# Shaping a nanobody against a SprT-like domain-containing protein

The starting design is a 116-residue nanobody set against a SprT-like domain-containing protein from Sphingobacteriales. Every structure and binding effect here is inferred by computation, and none has been observed.

Target: MRKQPAKMVKPANPKMDKTLKQKYKEDFAALTTLVNSFDPCGLIGSGAPPDEYDCLTHKLLSAVYNKKTLQELKDLVLHELTHHFAVLPDTATLEEPVKSRFYNNLNNLLAALENKFY

Starting nanobody: EVQLVESGGGLVQAGGSLRLFCAASGFTGSNYAMAWLRQAPGKRREWVALIRSSGRTRYADSVKDRFTISRDNAKNTVSLQMNSLKPEDTAIYFCARPELLGEWLWGQGTQVTVSS

Modelled complex:
Amino acid sequence: MRKQPAKMVKPANPKMDKTLKQKYKEDFAALTTLVNSFDPCGLIGSGAPPDEYDCLTHKLLSAVYNKKTLQELKDLVLHELTHHFAVLPDTATLEEPVKSRFYNNLNNLLAALENKFY
Amino acid sequence: EVQLVESGGGLVQAGGSLRLFCAASGFTGSNYAMAWLRQAPGKRREWVALIRSSGRTRYADSVKDRFTISRDNAKNTVSLQMNSLKPEDTAIYFCARPELLGEWLWGQGTQVTVSS
Repeated sequence: MRKQPAKMVKPANPKMDKTLKQKYKEDFAALTTLVNSFDPCGLIGSGAPPDEYDCLTHKLLSAVYNKKTLQELKDLVLHELTHHFAVLPDTATLEEPVKSRFYNNLNNLLAALENKFY
Repeated sequence: EVQLVESGGGLVQAGGSLRLFCAASGFTGSNYAMAWLRQAPGKRREWVALIRSSGRTRYADSVKDRFTISRDNAKNTVSLQMNSLKPEDTAIYFCARPELLGEWLWGQGTQVTVSS
């Protein structure tokens, strides 16, 4: 009795792949709106193209799909602002009122992410 | 003590080239994203180009393939090479350091005038 090969790859179901691609596109667009509203570097407000935060948006969406906690999402945002965008110095040195405004805006982003995706 | 000073502006004929410079003092510019913006008479300030601390660059569609932002770490400067200039590029050009919440550090600007 011959068993089927365990590694036989079926072609993806075109309807399922199309549905998954549409879901991703819709989620990415929604998250782009949230991240651009957050606008932590003032780039969107200064007239930069709306895709300037796409790297952050992609990473956040991946983290959401991998069921990361809100604290892990917060840490991801802080890491990207410190290392990728280079606009966030050591957070221990932020002074008021910038510190409170920044964290209020970050908390609003995290609440919106929870409402939309969790 | 933290300061950005632009230079290199001037009058140039359409089709010509110009190179702008931005000297940073009081901080190490290579540790920050740096940007060029411009403001034409009667218009709002418009984003032109960005160079990230990684060296990655981005450009407005209106200047893509004509302008090049670059960094000279030894001189602590950022520059904007502007080729194939058009009358529509006439503006005051500003160097800026993006900061949290849009609290950007700005230079005083340099005038670029492109005659037809």

Residues are numbered sequentially along each chain, without an antibody numbering scheme.

In the binder's CDR3, Leu100 and Leu101 rest on a greasy target surface that includes Val87, Leu94, Val98 and Phe102. Binder Glu103 pairs with target Arg101, and binder Trp104 hydrogen-bonds to the backbone of target Cys41. From CDR2, Arg52 forms a salt bridge with target Glu52, and Arg58 with target Asp51 and Glu52. Framework Trp47 lies across the target's loop from Gly47 to Pro49.

Each step edits the binder and is compared with the parent, the best design so far.

## 1. Positions 58 and 98

What affinity change is expected from Arg58Trp with Pro98Thr? A large decrease. The model cannot place this variant reliably. Tryptophan lacks the charge that pairs binder Arg58 with target Asp51 and Glu52, whereas binder Pro98, in CDR3, only grazes the target. Lost salt bridges are the likelier cause, though the edits are not separated.

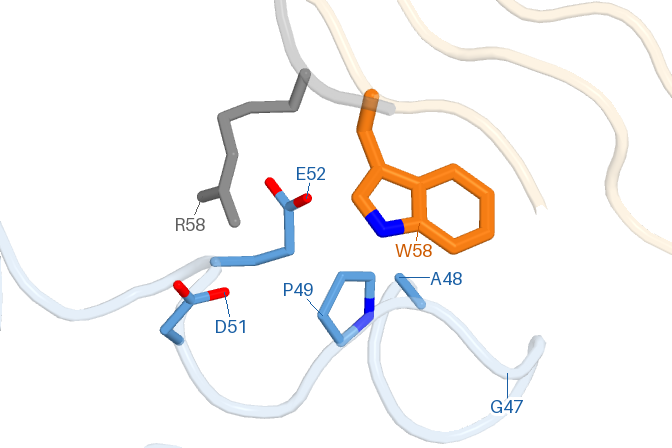
Arg58Trp near target Pro49, Asp51 and Glu52, with the old side chain gray, the new one orange and target residues blue. The close-ups each come from a single predicted structure, whose polar contacts are dashed; the text goes by what most predictions agree on, which may be fewer bonds.

## 2. Position 98

Is the Pro98Val variant predicted to bind more tightly than the parent? Yes, more tightly. Valine, like proline, only brushes target Cys41 and Val87, and binder Leu100 even loses touch with target Leu88. The contacts do not explain the gain; perhaps replacing proline lets the loop settle differently. This variant becomes the parent.

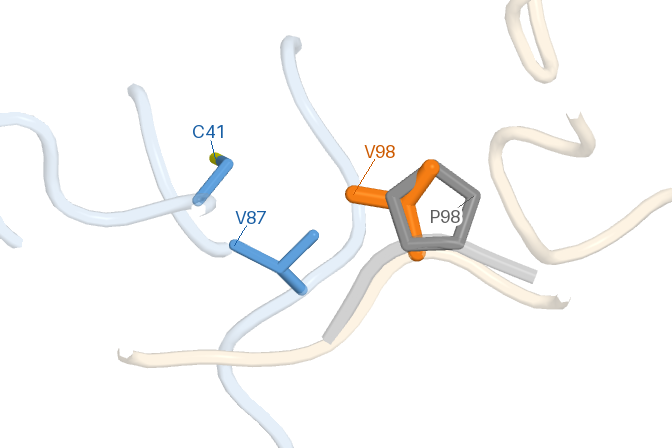
Pro98Val beside target Cys41 and Val87.

## 3. Positions 58 and 104

Would ordering Arg58Ile with Trp104Phe give us a better binder? No, a much worse one is predicted, and its placement is uncertain. Isoleucine cannot form salt bridges, and phenylalanine lacks the ring NH that tryptophan can offer the backbone of target Cys41. Either loss could matter.

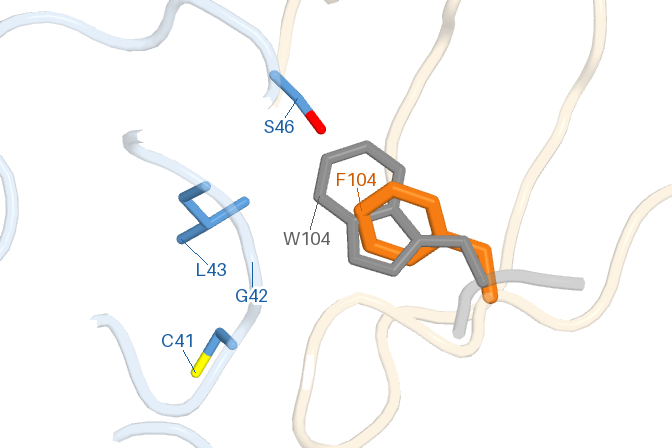
Trp104Phe near target Cys41, Gly42, Leu43 and Ser46.

## 4. Positions 100 and 101

How does Leu100Glu with Leu101Gly look for binding? Very poor: predicted binding deteriorates sharply, and no dependable arrangement emerges. In the parent, these leucines cover target Val87, Leu94, Val98 and Phe102. One edit brings a charge to that oily surface and the other removes a side chain, so both probably undermine the hydrophobic contact.

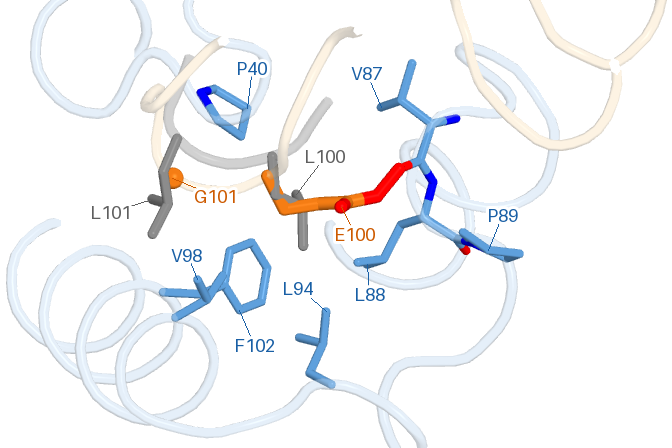
Leu100Glu and Leu101Gly among target Pro40, Val87, Leu94, Val98 and Phe102.

## 5. Position 99

Would Glu99Gln count as an affinity-maturing edit? No, predicted affinity stays about flat. Both side chains merely skim target Pro40, Cys41 and Val87, so the charge at this CDR3 position seems to contribute little. Binder Val98 gains contact with target Leu43, to no evident benefit, and the parent stays.

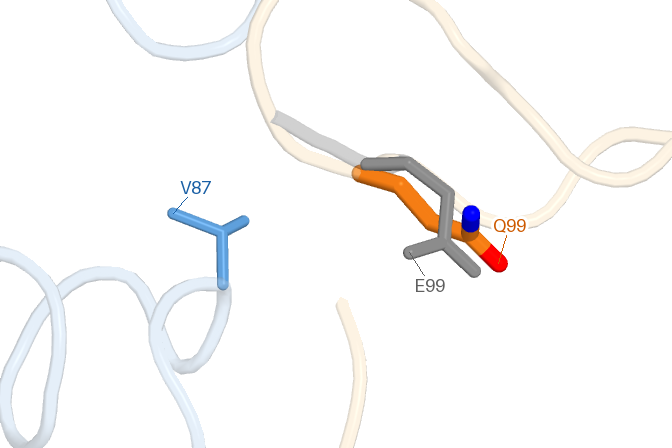
Glu99Gln beside target Val87.

## 6. Positions 100 and 101

What should we expect for affinity from Leu100Thr with Leu101Ile? A steep decrease, with no trustworthy model of the complex. Threonine is shorter and more polar than leucine, while isoleucine stays greasy but branches next to the backbone. They may fit poorly around target Phe102, which both leucines touch, but we cannot apportion the loss.

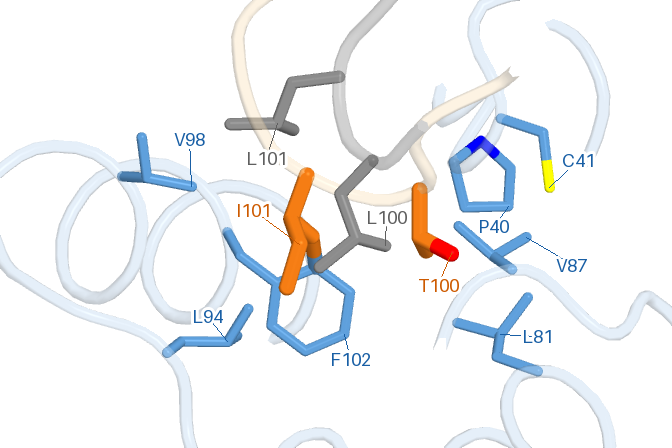
Leu100Thr and Leu101Ile near target Pro40, Val87, Leu94, Val98 and Phe102.

## 7. Position 100

Does the Leu100Phe variant bind more tightly than the parent in the model? No, less tightly. The ring keeps leucine's contacts with target Val87, Leu94 and Phe102 and also reaches Leu81 and Leu88. Touching more is therefore not enough: a flat, rigid ring may suit this site less well than leucine does.

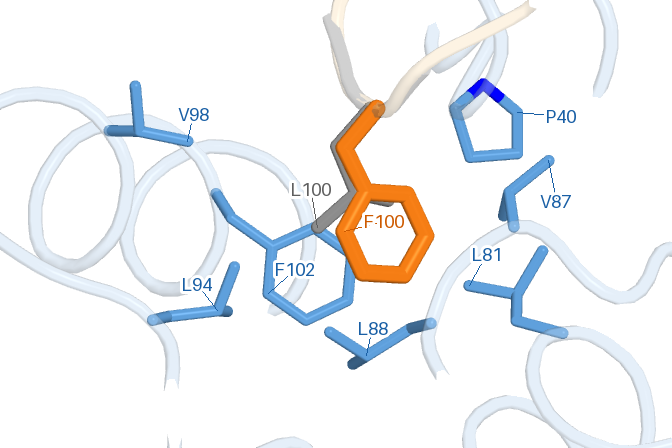
Leu100Phe among target Leu81, Val87, Leu88, Leu94 and Phe102.

## 8. Positions 53 and 101

Would Ser53Leu with Leu101Met buy us a better binder? Yes, a far better one by prediction. In CDR2, serine hardly reaches target His84 and Ala86, while leucine settles against Ala86. Binder Met101 keeps the backbone hydrogen bond to target Pro40 and the contacts with Val98 and Phe102. It now also leans on Pro40 and Asn105, and its backbone hydrogen-bonds to target Arg101.

Binder Glu103 meets target Val98 as well. Added nonpolar contact and methionine's flexibility could both help, and neither edit can claim the gain alone. Both pass into the new parent.

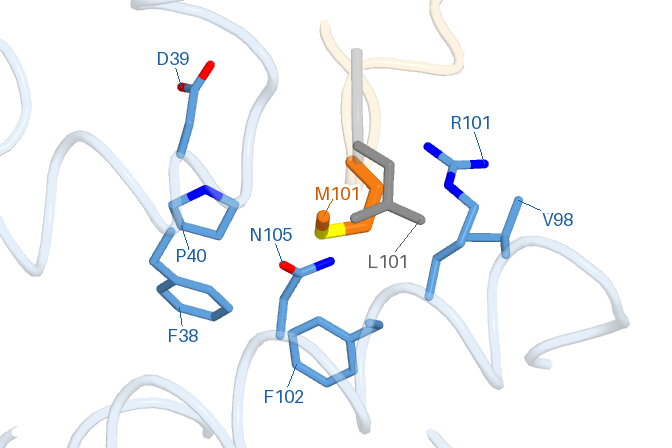
Leu101Met near target Pro40, Val98, Arg101, Phe102 and Asn105.

## 9. Positions 58 and 99

How do the prospects look for Arg58Phe with Glu99Asp? Poor, with a large predicted loss of binding. Binder Phe58 still lies against target Glu52, but the salt bridges and the Pro49 contact vanish, as does the backbone hydrogen bond between binder Trp47 and target Ser46. Binder Asp99 stays as peripheral as glutamate, which points toward position 58.

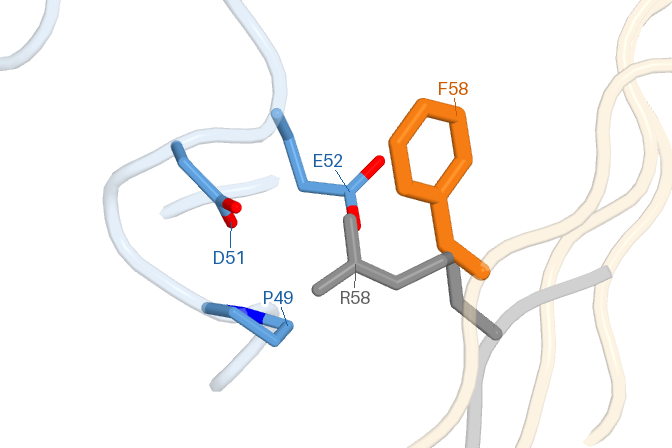
Arg58Phe near target Pro49, Asp51 and Glu52.

## 10. Positions 52 and 58

Would Arg52Ser with Arg58Ser mature affinity? No, the pair is predicted to erode it severely. Binder Ser52 makes no lasting contact, and Ser58 manages only a hydrogen bond to target Glu52. The salt bridges of both arginines are gone, and serine appears too short and uncharged to serve this acidic patch.

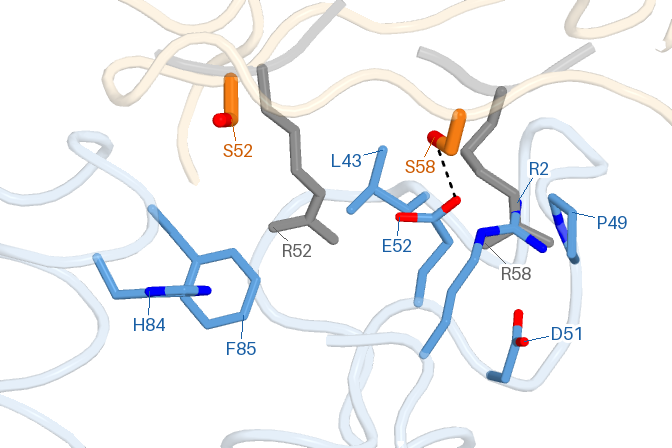
Arg52Ser and Arg58Ser near target Asp51, Glu52, His84 and Phe85.

## 11. Position 100

Which way is affinity expected to move with Leu100Glu alone? Down, and by a lot. Glutamate still lies against target Val87, Leu94 and Phe102, though it loses target Val98. The likely cost is taking a carboxylate out of water with no partner for its charge. This edit is damaging even without the glycine of step 4.

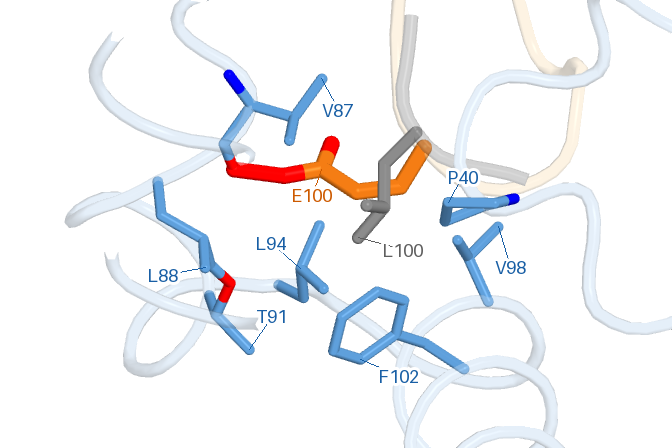
Leu100Glu among target Val87, Leu94, Val98 and Phe102.

## 12. Positions 50 and 52

Is a variant with Leu50Arg and Arg52Asn predicted to hold the target more tightly? No, less tightly. Binder Arg50, in CDR2, takes over a salt bridge to target Glu52 but gives up leucine's contact with target Leu43. Binder Asn52 only grazes target His84. Relocating the charge apparently does not replace what is lost.

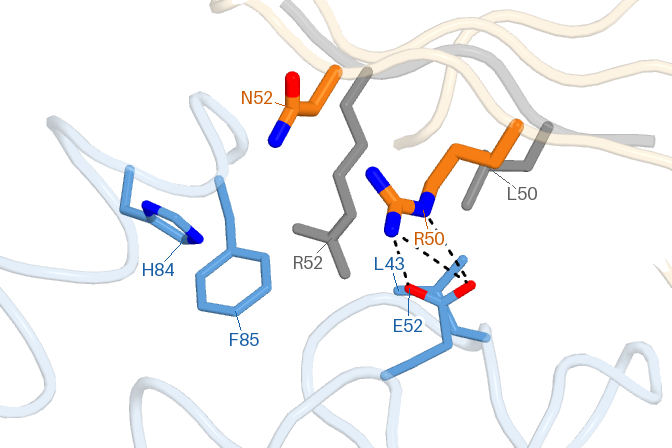
Leu50Arg and Arg52Asn near target Leu43, Glu52, His84 and Phe85.

## 13. Position 58

Would ordering Arg58Tyr get us a better binder? No, the prediction is a far worse one, which the model cannot seat with confidence. Tyrosine can donate a hydrogen bond but offers no positive charge to target Asp51 and Glu52. Because this edit stands alone, it is the clearest evidence that the arginine matters.

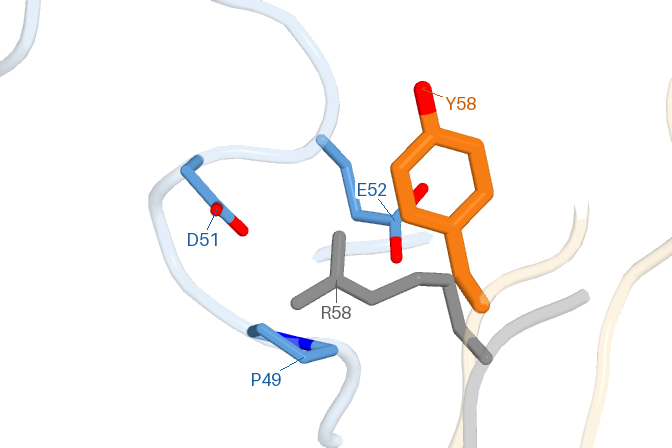
Arg58Tyr near target Pro49, Asp51 and Glu52.

## 14. Positions 58 and 100

What is the outlook for Arg58Tyr with Leu100Trp? Poor, as modelled binding falls a long way. Here binder Tyr58 hydrogen-bonds to target Asp51, without any salt bridge. Binder Trp100 leaves target Val87 and Val98, spreads toward Leu88, Pro89 and Thr91, and hydrogen-bonds to Thr93. Arg58Tyr already causes a large drop alone, so we learn only that tryptophan does not rescue it.

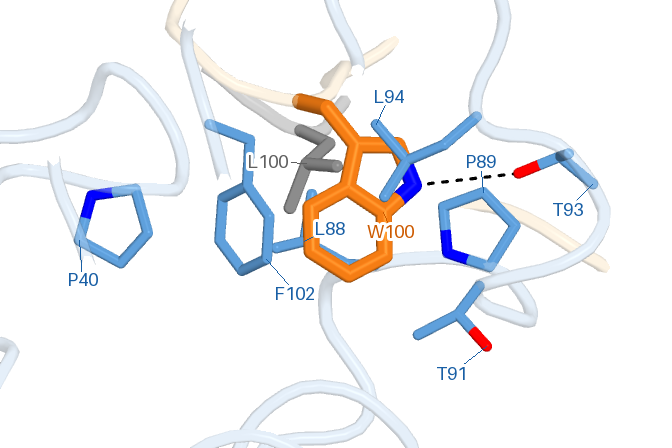
Leu100Trp near target Leu88, Pro89, Thr91, Thr93, Leu94 and Phe102.

## 15. Position 52

Is Arg52Asn by itself an affinity-maturing edit? No, it erodes predicted affinity. Arginine gives target Glu52 a salt bridge and a hydrogen bond to its backbone, whereas asparagine keeps no persistent contact, probably because it is too short. Binder Trp104 also slips off target Gly42. This edit could account for the decline in step 12.

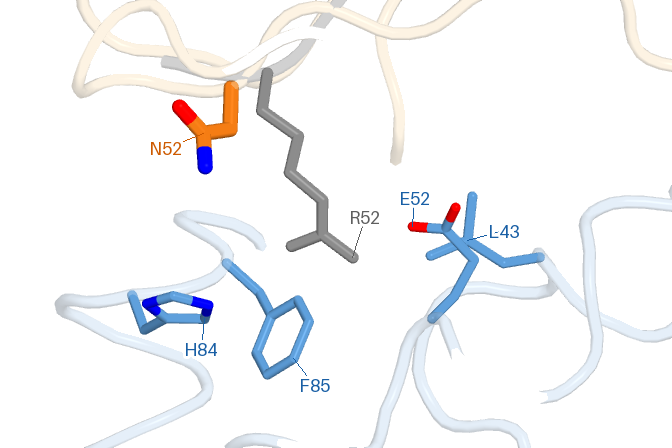
Arg52Asn near target Glu52, His84 and Phe85.

## 16. Positions 33 and 52

What is the expected affinity change for Ala33Leu with Arg52Tyr? An increase. In CDR1, leucine reaches target Phe85, where alanine has no stable contact. Binder Tyr52 trades the salt bridge for a hydrogen bond to target Glu52 and lays its ring against His84 and Phe85. Binder Leu50 gains contact with target Glu52, while Arg58 loses target Pro49.

Together the edits seem to form a small hydrophobic cluster around target Phe85, although their shares are unknown. Position 52 can evidently do without a charge in this setting. The variant becomes the parent.

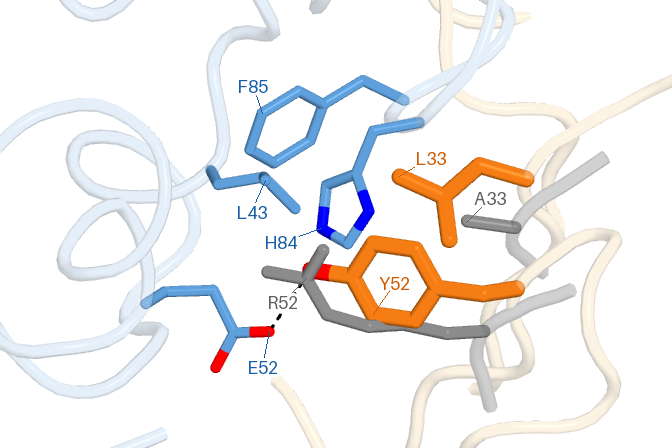
Ala33Leu and Arg52Tyr near target Glu52, His84 and Phe85.

## 17. Position 56

Does the Arg56Ser variant bind more tightly than the parent in the prediction? No, about as tightly. This CDR2 arginine only brushes target Glu52 and His84, and serine makes no sustained contact. Being near an acidic residue does not seem enough to make an arginine valuable. The parent stays.

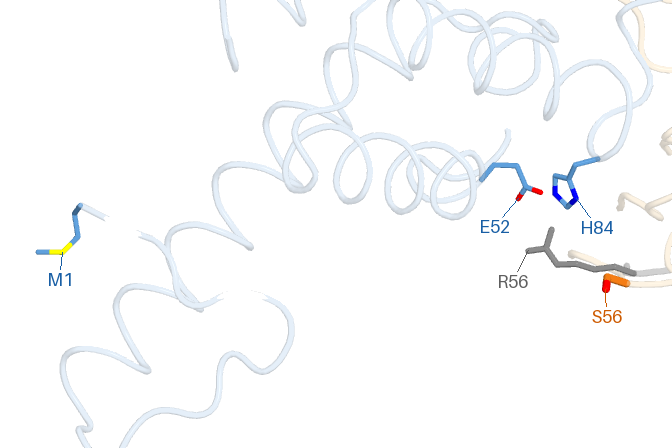
Arg56Ser near target Glu52 and His84.

## What this target wants

The best design comes from step 16 and carries Ala33Leu, Arg52Tyr, Ser53Leu, Pro98Val and Leu101Met. It is predicted to bind far better than the start, with a confidently modelled interface.

Final nanobody: EVQLVESGGGLVQAGGSLRLFCAASGFTGSNYLMAWLRQAPGKRREWVALIYLSGRTRYADSVKDRFTISRDNAKNTVSLQMNSLKPEDTAIYFCARVELMGEWLWGQGTQVTVSS

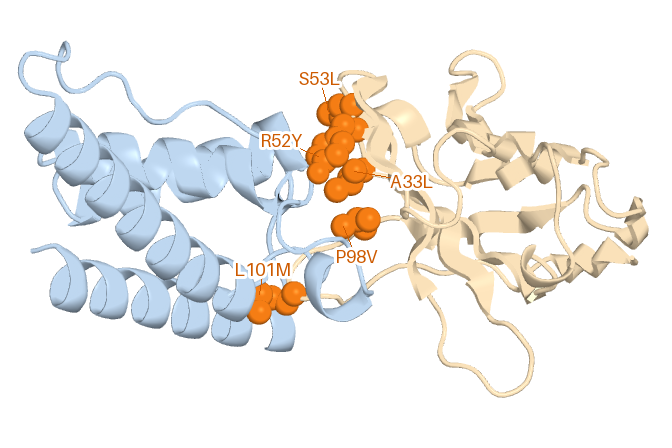
The final complex, with the target pale blue, the binder pale orange and side chains that differ from the start as orange spheres.

At the target's Asp51 and Glu52, the predictions favor arginine at binder position 58; every variant lacking it fares far worse. On the greasy surface around target Phe102, they favor leucine at binder position 100 and a flexible, nonpolar methionine at 101, tested together with Leu53 against target Ala86. Around target His84 and Phe85, they favor a far-reaching residue at binder position 52, best seen as tyrosine partnered with Leu33.

Binder Val98 is preferred to proline for reasons the contacts leave open. Binder Trp47, Leu50, Glu103 and Trp104 complete the interface, though none is tested alone, and positions 56 and 99 tolerate serine and glutamine respectively.

The predictions argue against losing the positive charge at binder position 58, placing a charge or an aromatic ring at 100, or shortening 52 until it no longer reaches the target.